Q: The target is Heme-binding protein 2-like, from Decapoda: MRTFAALALLAQVCQLALAIESAPYDLVNSAETYEERVYPAQKWVTTSHLSISHHEATNDVMFRKLFNYIDGQNDAAMKIDMTAPVTTLVIPGEGPNCENNFTMSFYVPAAHQDNPPTPTNPDVYIEERPELHDWIVNAAQLHDDLVAAGEEGVDFQTYYTVGYDSPFVIIGRNNEVWFMKNDMN

The starting minibinder is: SRNFSPWERQQQTALLTVYYVRYLYAKKKGKETKEEYIEKAREAQHKQFGLTDEEFDELYEEFKNQ

Predicted complex (target, then binder):
Amino acid sequence: MRTFAALALLAQVCQLALAIESAPYDLVNSAETYEERVYPAQKWVTTSHLSISHHEATNDVMFRKLFNYIDGQNDAAMKIDMTAPVTTLVIPGEGPNCENNFTMSFYVPAAHQDNPPTPTNPDVYIEERPELHDWIVNAAQLHDDLVAAGEEGVDFQTYYTVGYDSPFVIIGRNNEVWFMKNDMN
Amino acid sequence: SRNFSPWERQQQTALLTVYYVRYLYAKKKGKETKEEYIEKAREAQHKQFGLTDEEFDELYEEFKNQ
């Protein structure tokens, strides 16, 4: 009895996790320890925070603002499904006291890409993110054979930290780091 | 030591990954030692997450054993 109930419950949890919409991309290259992806130009809902502290910026400030937007803090009072991943762009030393610029974003689901509702919080905005050519490293991987070093045109100073798990959705994917490739023409 | 949530721990691990990738790239060019990488990562973890030296040492042991 309990074995069947446990298996059925586990299958339901897996199905719910697989239902979350992810930001679309084209896979350009796949290696053992990294990937290259192209994320097309898409809209993201975005907020920024200047701080020395990543912990303070992401855990209490930015995530709450974005969650409130999808939970109805927009001009349509609309609930919007949560997507994956959550990206946080880190621009080191942008602030007046060498603070970092942390910019967190949720991908706007495809159903709302043409006309996302306008945020009512002035700190939250719809970003028209340009096409992004990324060099992606899985954050749980630590091998000496990580051999992506030497790629021309990759900016290793500015980066995204990218999360797939949140307080509300557990997918079980490892976090990623995205480094941007400059002008790919 | 403080107990960090799984979410916070994943963010700390992502930051270590950034410094490790930078180190591999710099090492290939002969520009950074392992000791320099570890100290840069320690400073970043202190600034961005408030980790003490003991907390960083615990995080780094977990990270290098993966």

A: All structures and effects described here are predictions from a structural model, plausible but not verified by measurement.

Q: What does changing the binder's glutamine 48 to asparagine do?

A: It is predicted to improve binding. This helix 2 residue keeps its backbone hydrogen bonds to the target's Ser53, His54 and His55, and the shorter amide adds one to the His54 backbone, which may explain the gain. The variant becomes the parent sequence.

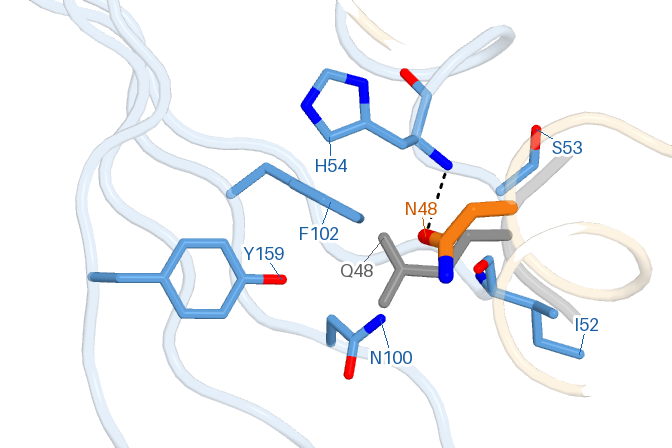
Glutamine 48 (gray) to asparagine (orange), with target residues including Ser53 and His54 in blue. Only one of the repeated predictions is pictured each time, with dashes for its possible hydrogen bonds; the text goes by what most predictions agree on, which may be fewer bonds.

Q: And leucine 59 to phenylalanine, in helix 3?

A: Predicted binding is unchanged. Neither side chain makes lasting contact with the target, and the parent sequence keeps leucine.

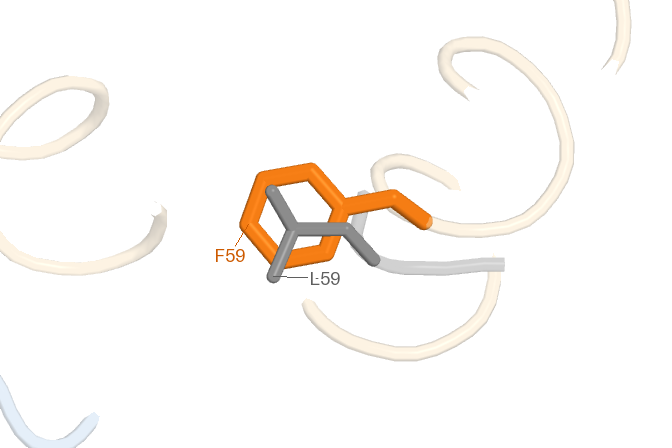
Leucine 59 to phenylalanine, with no target residue near enough to draw.

Q: What about glutamate 8 to arginine, in helix 1?

A: The calculation disfavors it. Arginine still rests against the target's His55 and even adds a hydrogen bond, while the binder's Lys47 loses contact with target Pro96. The local contacts do not explain the decline.

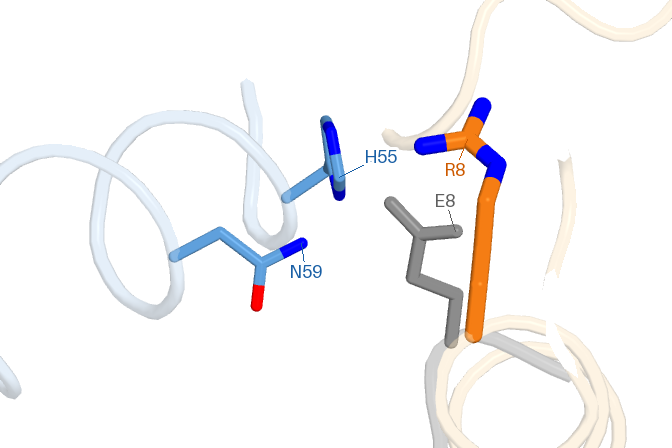
Glutamate 8 to arginine, beside target His55 and Asn59.

Q: Suppose helix 1 takes glutamine 10 to glutamate and alanine 14 to glutamine?

A: Predicted binding is reduced. Ala14 sits snugly against the target's Thr161, whereas glutamine only grazes it. The binder shifts, and its residues 10, 17 and 22 lose hydrogen bonds to the target backbone. Crowding at position 14 is plausible, but either substitution could be responsible.

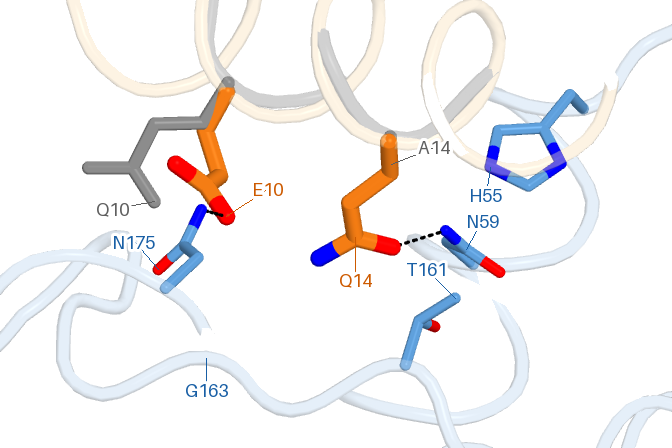
Glutamine 10 to glutamate and alanine 14 to glutamine near target Thr161 and Asn175, with the old binder overlaid on the new pose.

Q: How about glutamate 8 to isoleucine with tyrosine 20 to arginine?

A: This pair is predicted to be helpful and enters the parent sequence. Ile8 maintains the contact with target His55. Further along helix 1, Arg20 lies against target Leu142 as tyrosine does, but turns a hydrogen bond with target Asp144 into a salt bridge. That charge pairing may help, though the two substitutions are not tested separately.

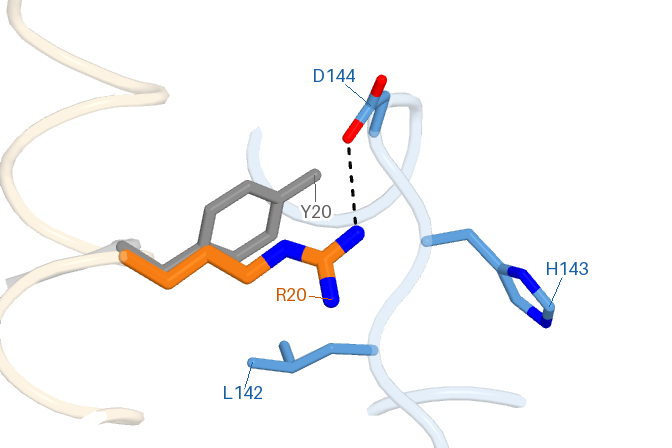
Tyrosine 20 to arginine, beside target Leu142, His143 and Asp144.

Q: What follows from asparagine 48 to histidine plus phenylalanine 49 to threonine?

A: The predicted effect is negative. His48 finds hydrogen bonds to the target's Ile52 and Asn100 but gives up those to Ser53 and His55. Threonine hardly reaches target His54 and His55, which the phenylalanine ring covers. Together these losses probably loosen helix 2's hold.

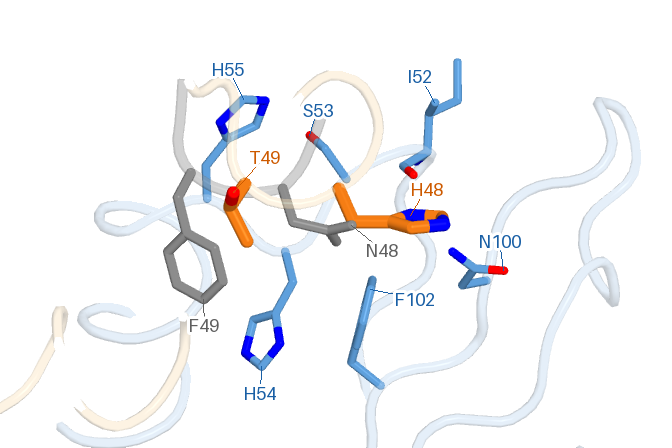
Asparagine 48 to histidine and phenylalanine 49 to threonine, near target Ser53, His54 and His55.

Q: And leucine 15 to valine with lysine 28 to arginine?

A: They are predicted to be harmless, but bring no gain and are not kept. Residue 15 only skims the target either way. Arginine preserves lysine's salt bridge to target Glu151, and its added contact with target Val147 yields no evident benefit.

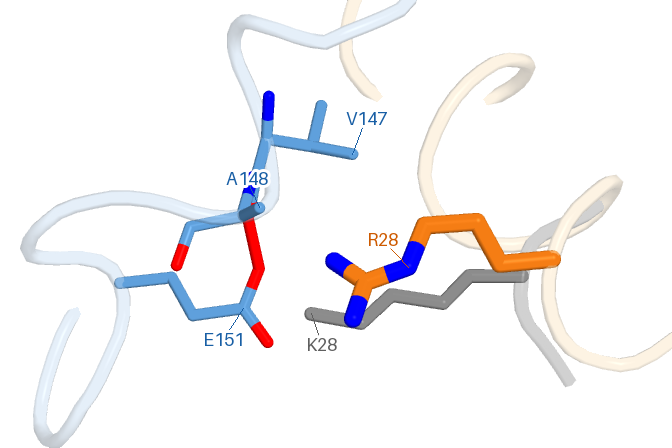
Lysine 28 to arginine, near target Val147 and Glu151.

Q: What if leucine 15 to valine comes with asparagine 3 to glutamate?

A: Predicted binding is improved, and both join the parent sequence. The contacts do not say why: loop residue 3 has no stable partner before or after, and Val15 only brushes the target's His54 and Thr161.

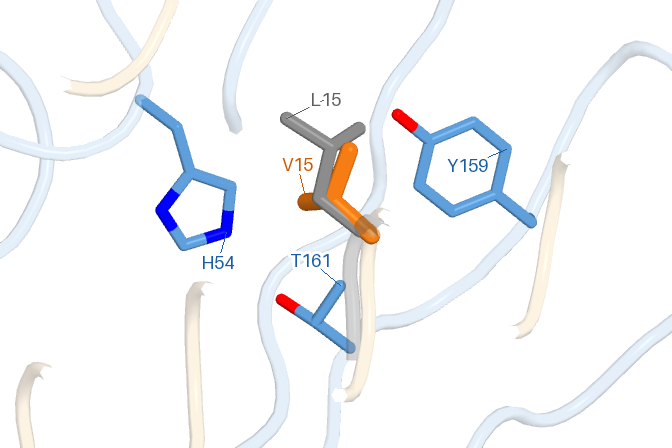
Leucine 15 to valine, near target His54, Tyr159 and Thr161.

Q: How do isoleucine 8 to glutamine and valine 21 to phenylalanine fare?

A: They are predicted to impair binding. Gln8 still touches target His55. Val21 fits among the target's Val137, Phe156 and Phe179, and phenylalanine also reaches its Trp135, His143 and Leu146. However, binder Gln10 loses its hydrogen bond to target Asn175. The ring may be too bulky for helix 1 to settle, though position 8 could contribute.

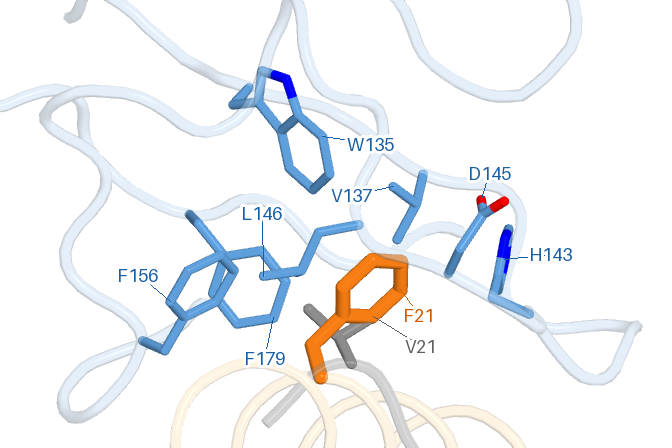
Valine 21 to phenylalanine, among target Trp135, Val137, Phe156 and Phe179.

Q: What does glutamine 10 to glutamate do alone?

A: It is predicted to be harmful. Glutamine's amide hydrogen-bonds to the backbone of target Asn175. Glutamate loses that bond, probably because it cannot donate a hydrogen, and brings a negative charge close to target Asp165.

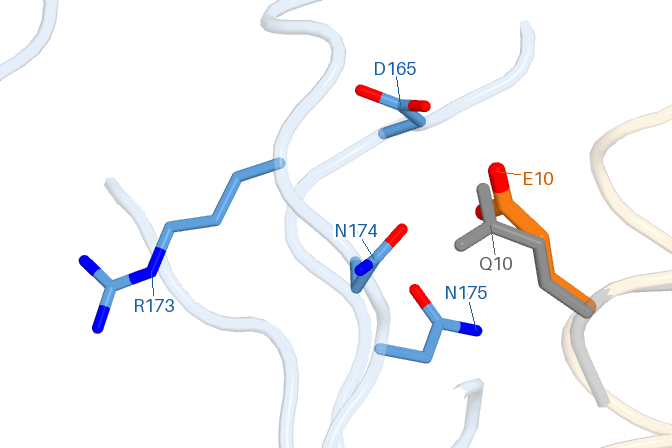
Glutamine 10 to glutamate, near target Asp165 and Asn175.

Q: And lysine 28 to glutamine?

A: The predicted effect is neutral, so lysine stays. In the current parent sequence Lys28 has no persistent partner, and glutamine merely grazes the target's Ala149 and Gly150.

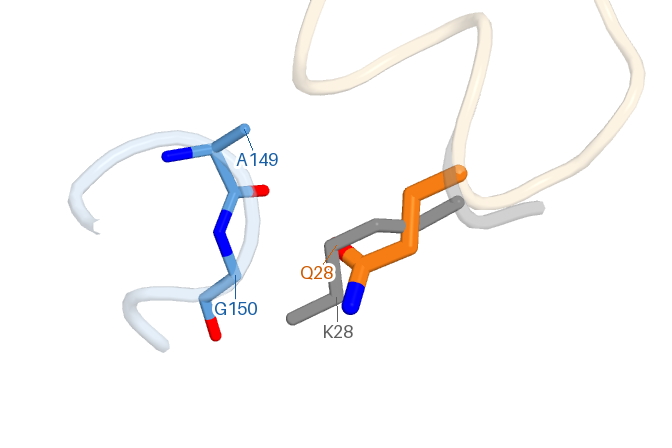
Lysine 28 to glutamine, beside target Ala149 and Gly150.

Q: What about valine 18 to phenylalanine, midway along helix 1?

A: This variant is disfavored by the calculation. Valine nestles against the target's Tyr159, Val177 and Phe179. Phenylalanine trades Val177 for Phe156, and binder Arg22 loses its hydrogen bonds to the target backbone, suggesting that the larger side chain disturbs its neighbor.

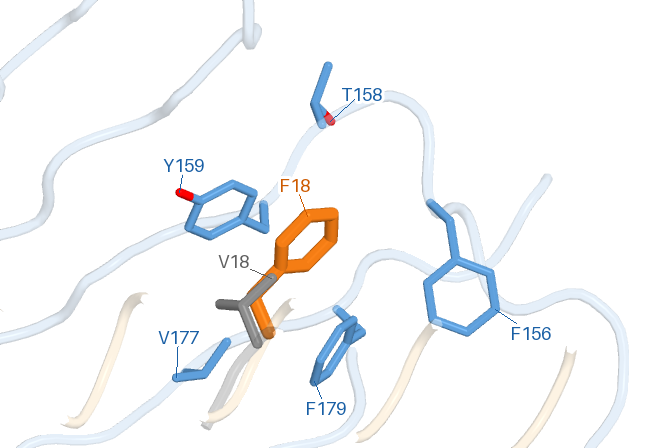
Valine 18 to phenylalanine, among target Phe156, Tyr159, Val177 and Phe179.

Q: How does asparagine 48 to phenylalanine compare?

A: Predicted binding is about the same, and asparagine remains. The residue's backbone hydrogen bonds survive, while the ring reaches the target's Asn100 and Phe102. That extra contact may offset the lost side-chain bond to target His54.

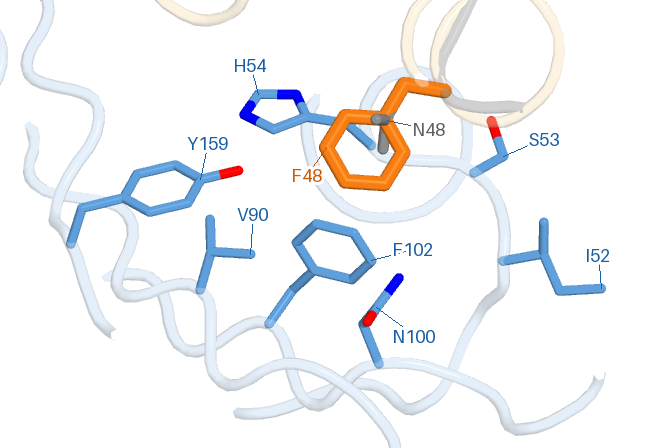
Asparagine 48 to phenylalanine, near target His54, Asn100 and Phe102.

Q: And arginine 20 to threonine with tyrosine 25 to histidine?

A: The pair is predicted to be harmless, though it is not adopted. The salt bridge to target Asp144 and the contact with target Glu151 disappear, but Thr20 still meets target Leu142, and His25 target Phe156. The salt bridge thus seems dispensable in this combination.

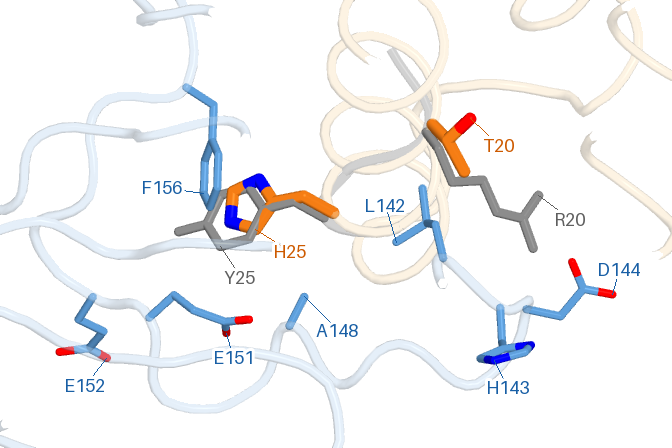
Arginine 20 to threonine and tyrosine 25 to histidine, near target Leu142, Asp144, Glu151 and Phe156.

Q: What happens with arginine 22 to aspartate and lysine 64 to aspartate?

A: Predicted binding is reduced. Arg22 lies along target Phe156 and hydrogen-bonds to the backbone there and at Gln157, whereas the short, acidic aspartate holds on to nothing. Lys64, in helix 3, has only a faint contact with target Leu142 to lose, so position 22 is the likelier cause, although it is not isolated.

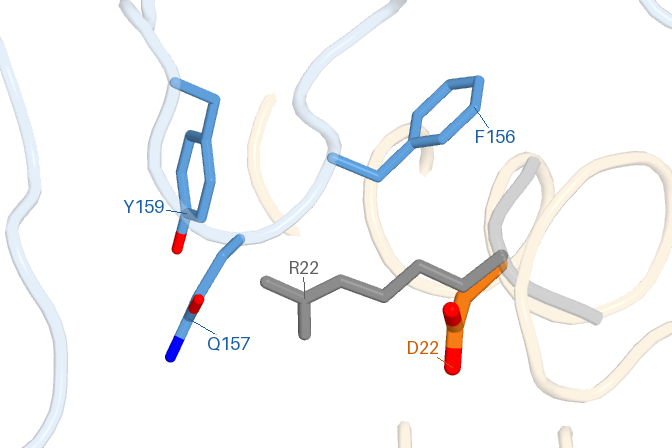
Arginine 22 to aspartate, near target Phe156, Gln157 and Tyr159.

Q: What about arginine 20 to tyrosine and asparagine 48 to glutamine, which restore starting residues?

A: The predicted effect is strongly negative. Tyr20 has a hydrogen bond to target Asp144 in place of the salt bridge, and Gln48 engages target Ser53 but loses the backbone pairing with His54 and His55. The binder shifts, and its Ile8, Gln10 and Gln11 lose interactions too. Since the starting design makes that pairing with glutamine, the surrounding sequence probably matters.

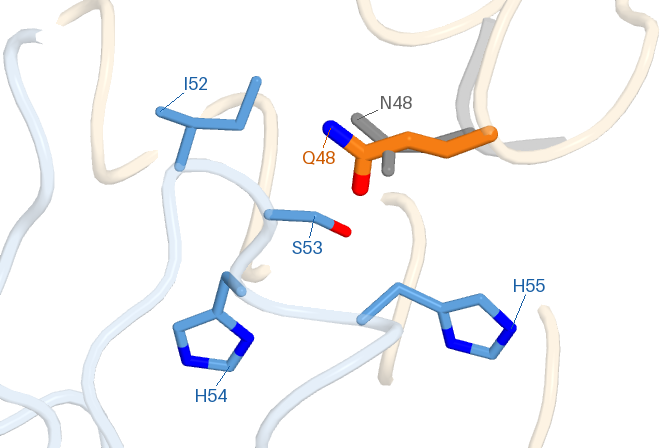
Asparagine 48 to glutamine near target Ser53, His54 and His55, with the old binder overlaid on the new pose.

Q: And glutamine 66 to lysine, at the binder's C-terminus?

A: Predicted binding is unchanged, and glutamine stays. Either residue makes only glancing contact around the target's Leu142 and His143.

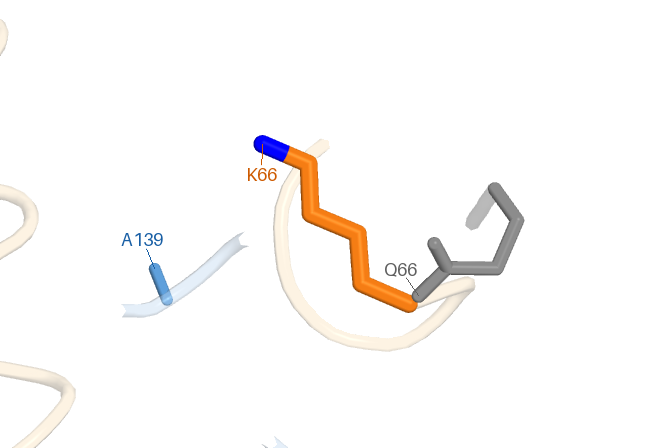
Glutamine 66 to lysine with target Ala139, the old binder overlaid on the new pose.

Q: What does leucine 24 to methionine do?

A: The calculation has no real preference, so leucine is retained. Both hydrophobic side chains lean on target Leu146, and methionine's further reach to target His143 adds no apparent benefit.

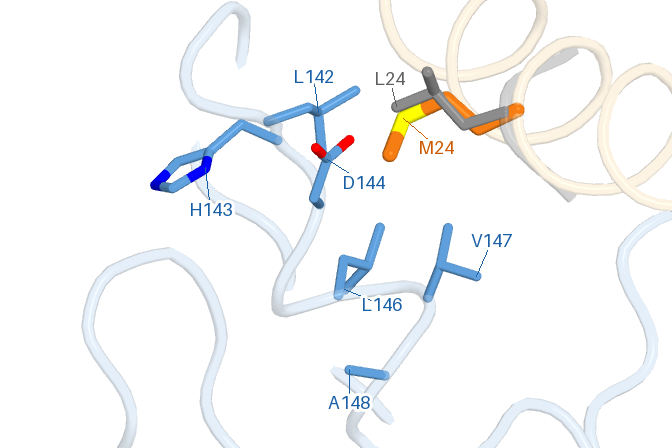
Leucine 24 to methionine, near target His143 and Leu146.

Q: Which design is best overall?

A: The one carrying asparagine 3 to glutamate, glutamate 8 to isoleucine, leucine 15 to valine, tyrosine 20 to arginine and glutamine 48 to asparagine. Its predicted binding is greatly improved over the start, and its interface is modelled with confidence.

Its sequence is: SREFSPWIRQQQTAVLTVYRVRYLYAKKKGKETKEEYIEKAREAQHKNFGLTDEEFDELYEEFKNQ

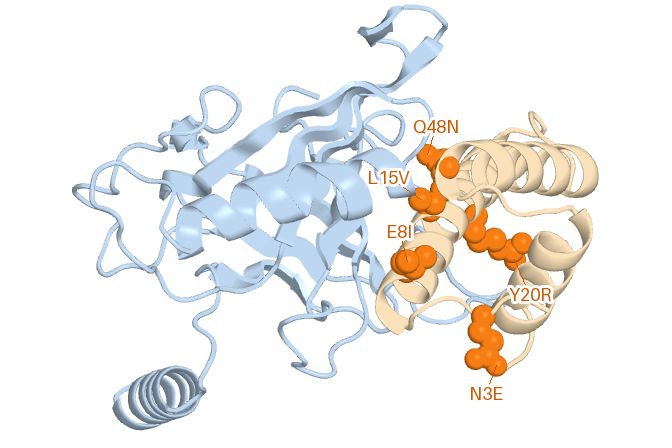
The whole final complex, with the target pale blue, the binder pale orange and side chains that differ from the start as orange spheres.

Q: What does this target want from a binder?

A: The predictions favor a compact hydrophobic face on helix 1, with Ala14 against target Thr161, and Val18 and Val21 in the patch around target Phe179. They also favor flanking hydrogen-bond donors that reach the target backbone: Gln10 to Asn175, and Arg22 to Phe156 and Gln157. The binder's Ile8 and Arg20 are favored as a pair, although the salt bridge appears optional. On helix 2, the preference is for backbone pairing with target Ser53 to His55, supported by asparagine or phenylalanine at 48, with Phe49 alongside.

The calculation disfavors variants with bulkier residues at binder positions 14, 18 or 21, acidic residues at 10 or 22, or arginine at 8, though the evidence for 14, 21, 22 and 49 comes from paired substitutions. Positions 24, 28, 59 and 66 are predicted to tolerate the changes tried.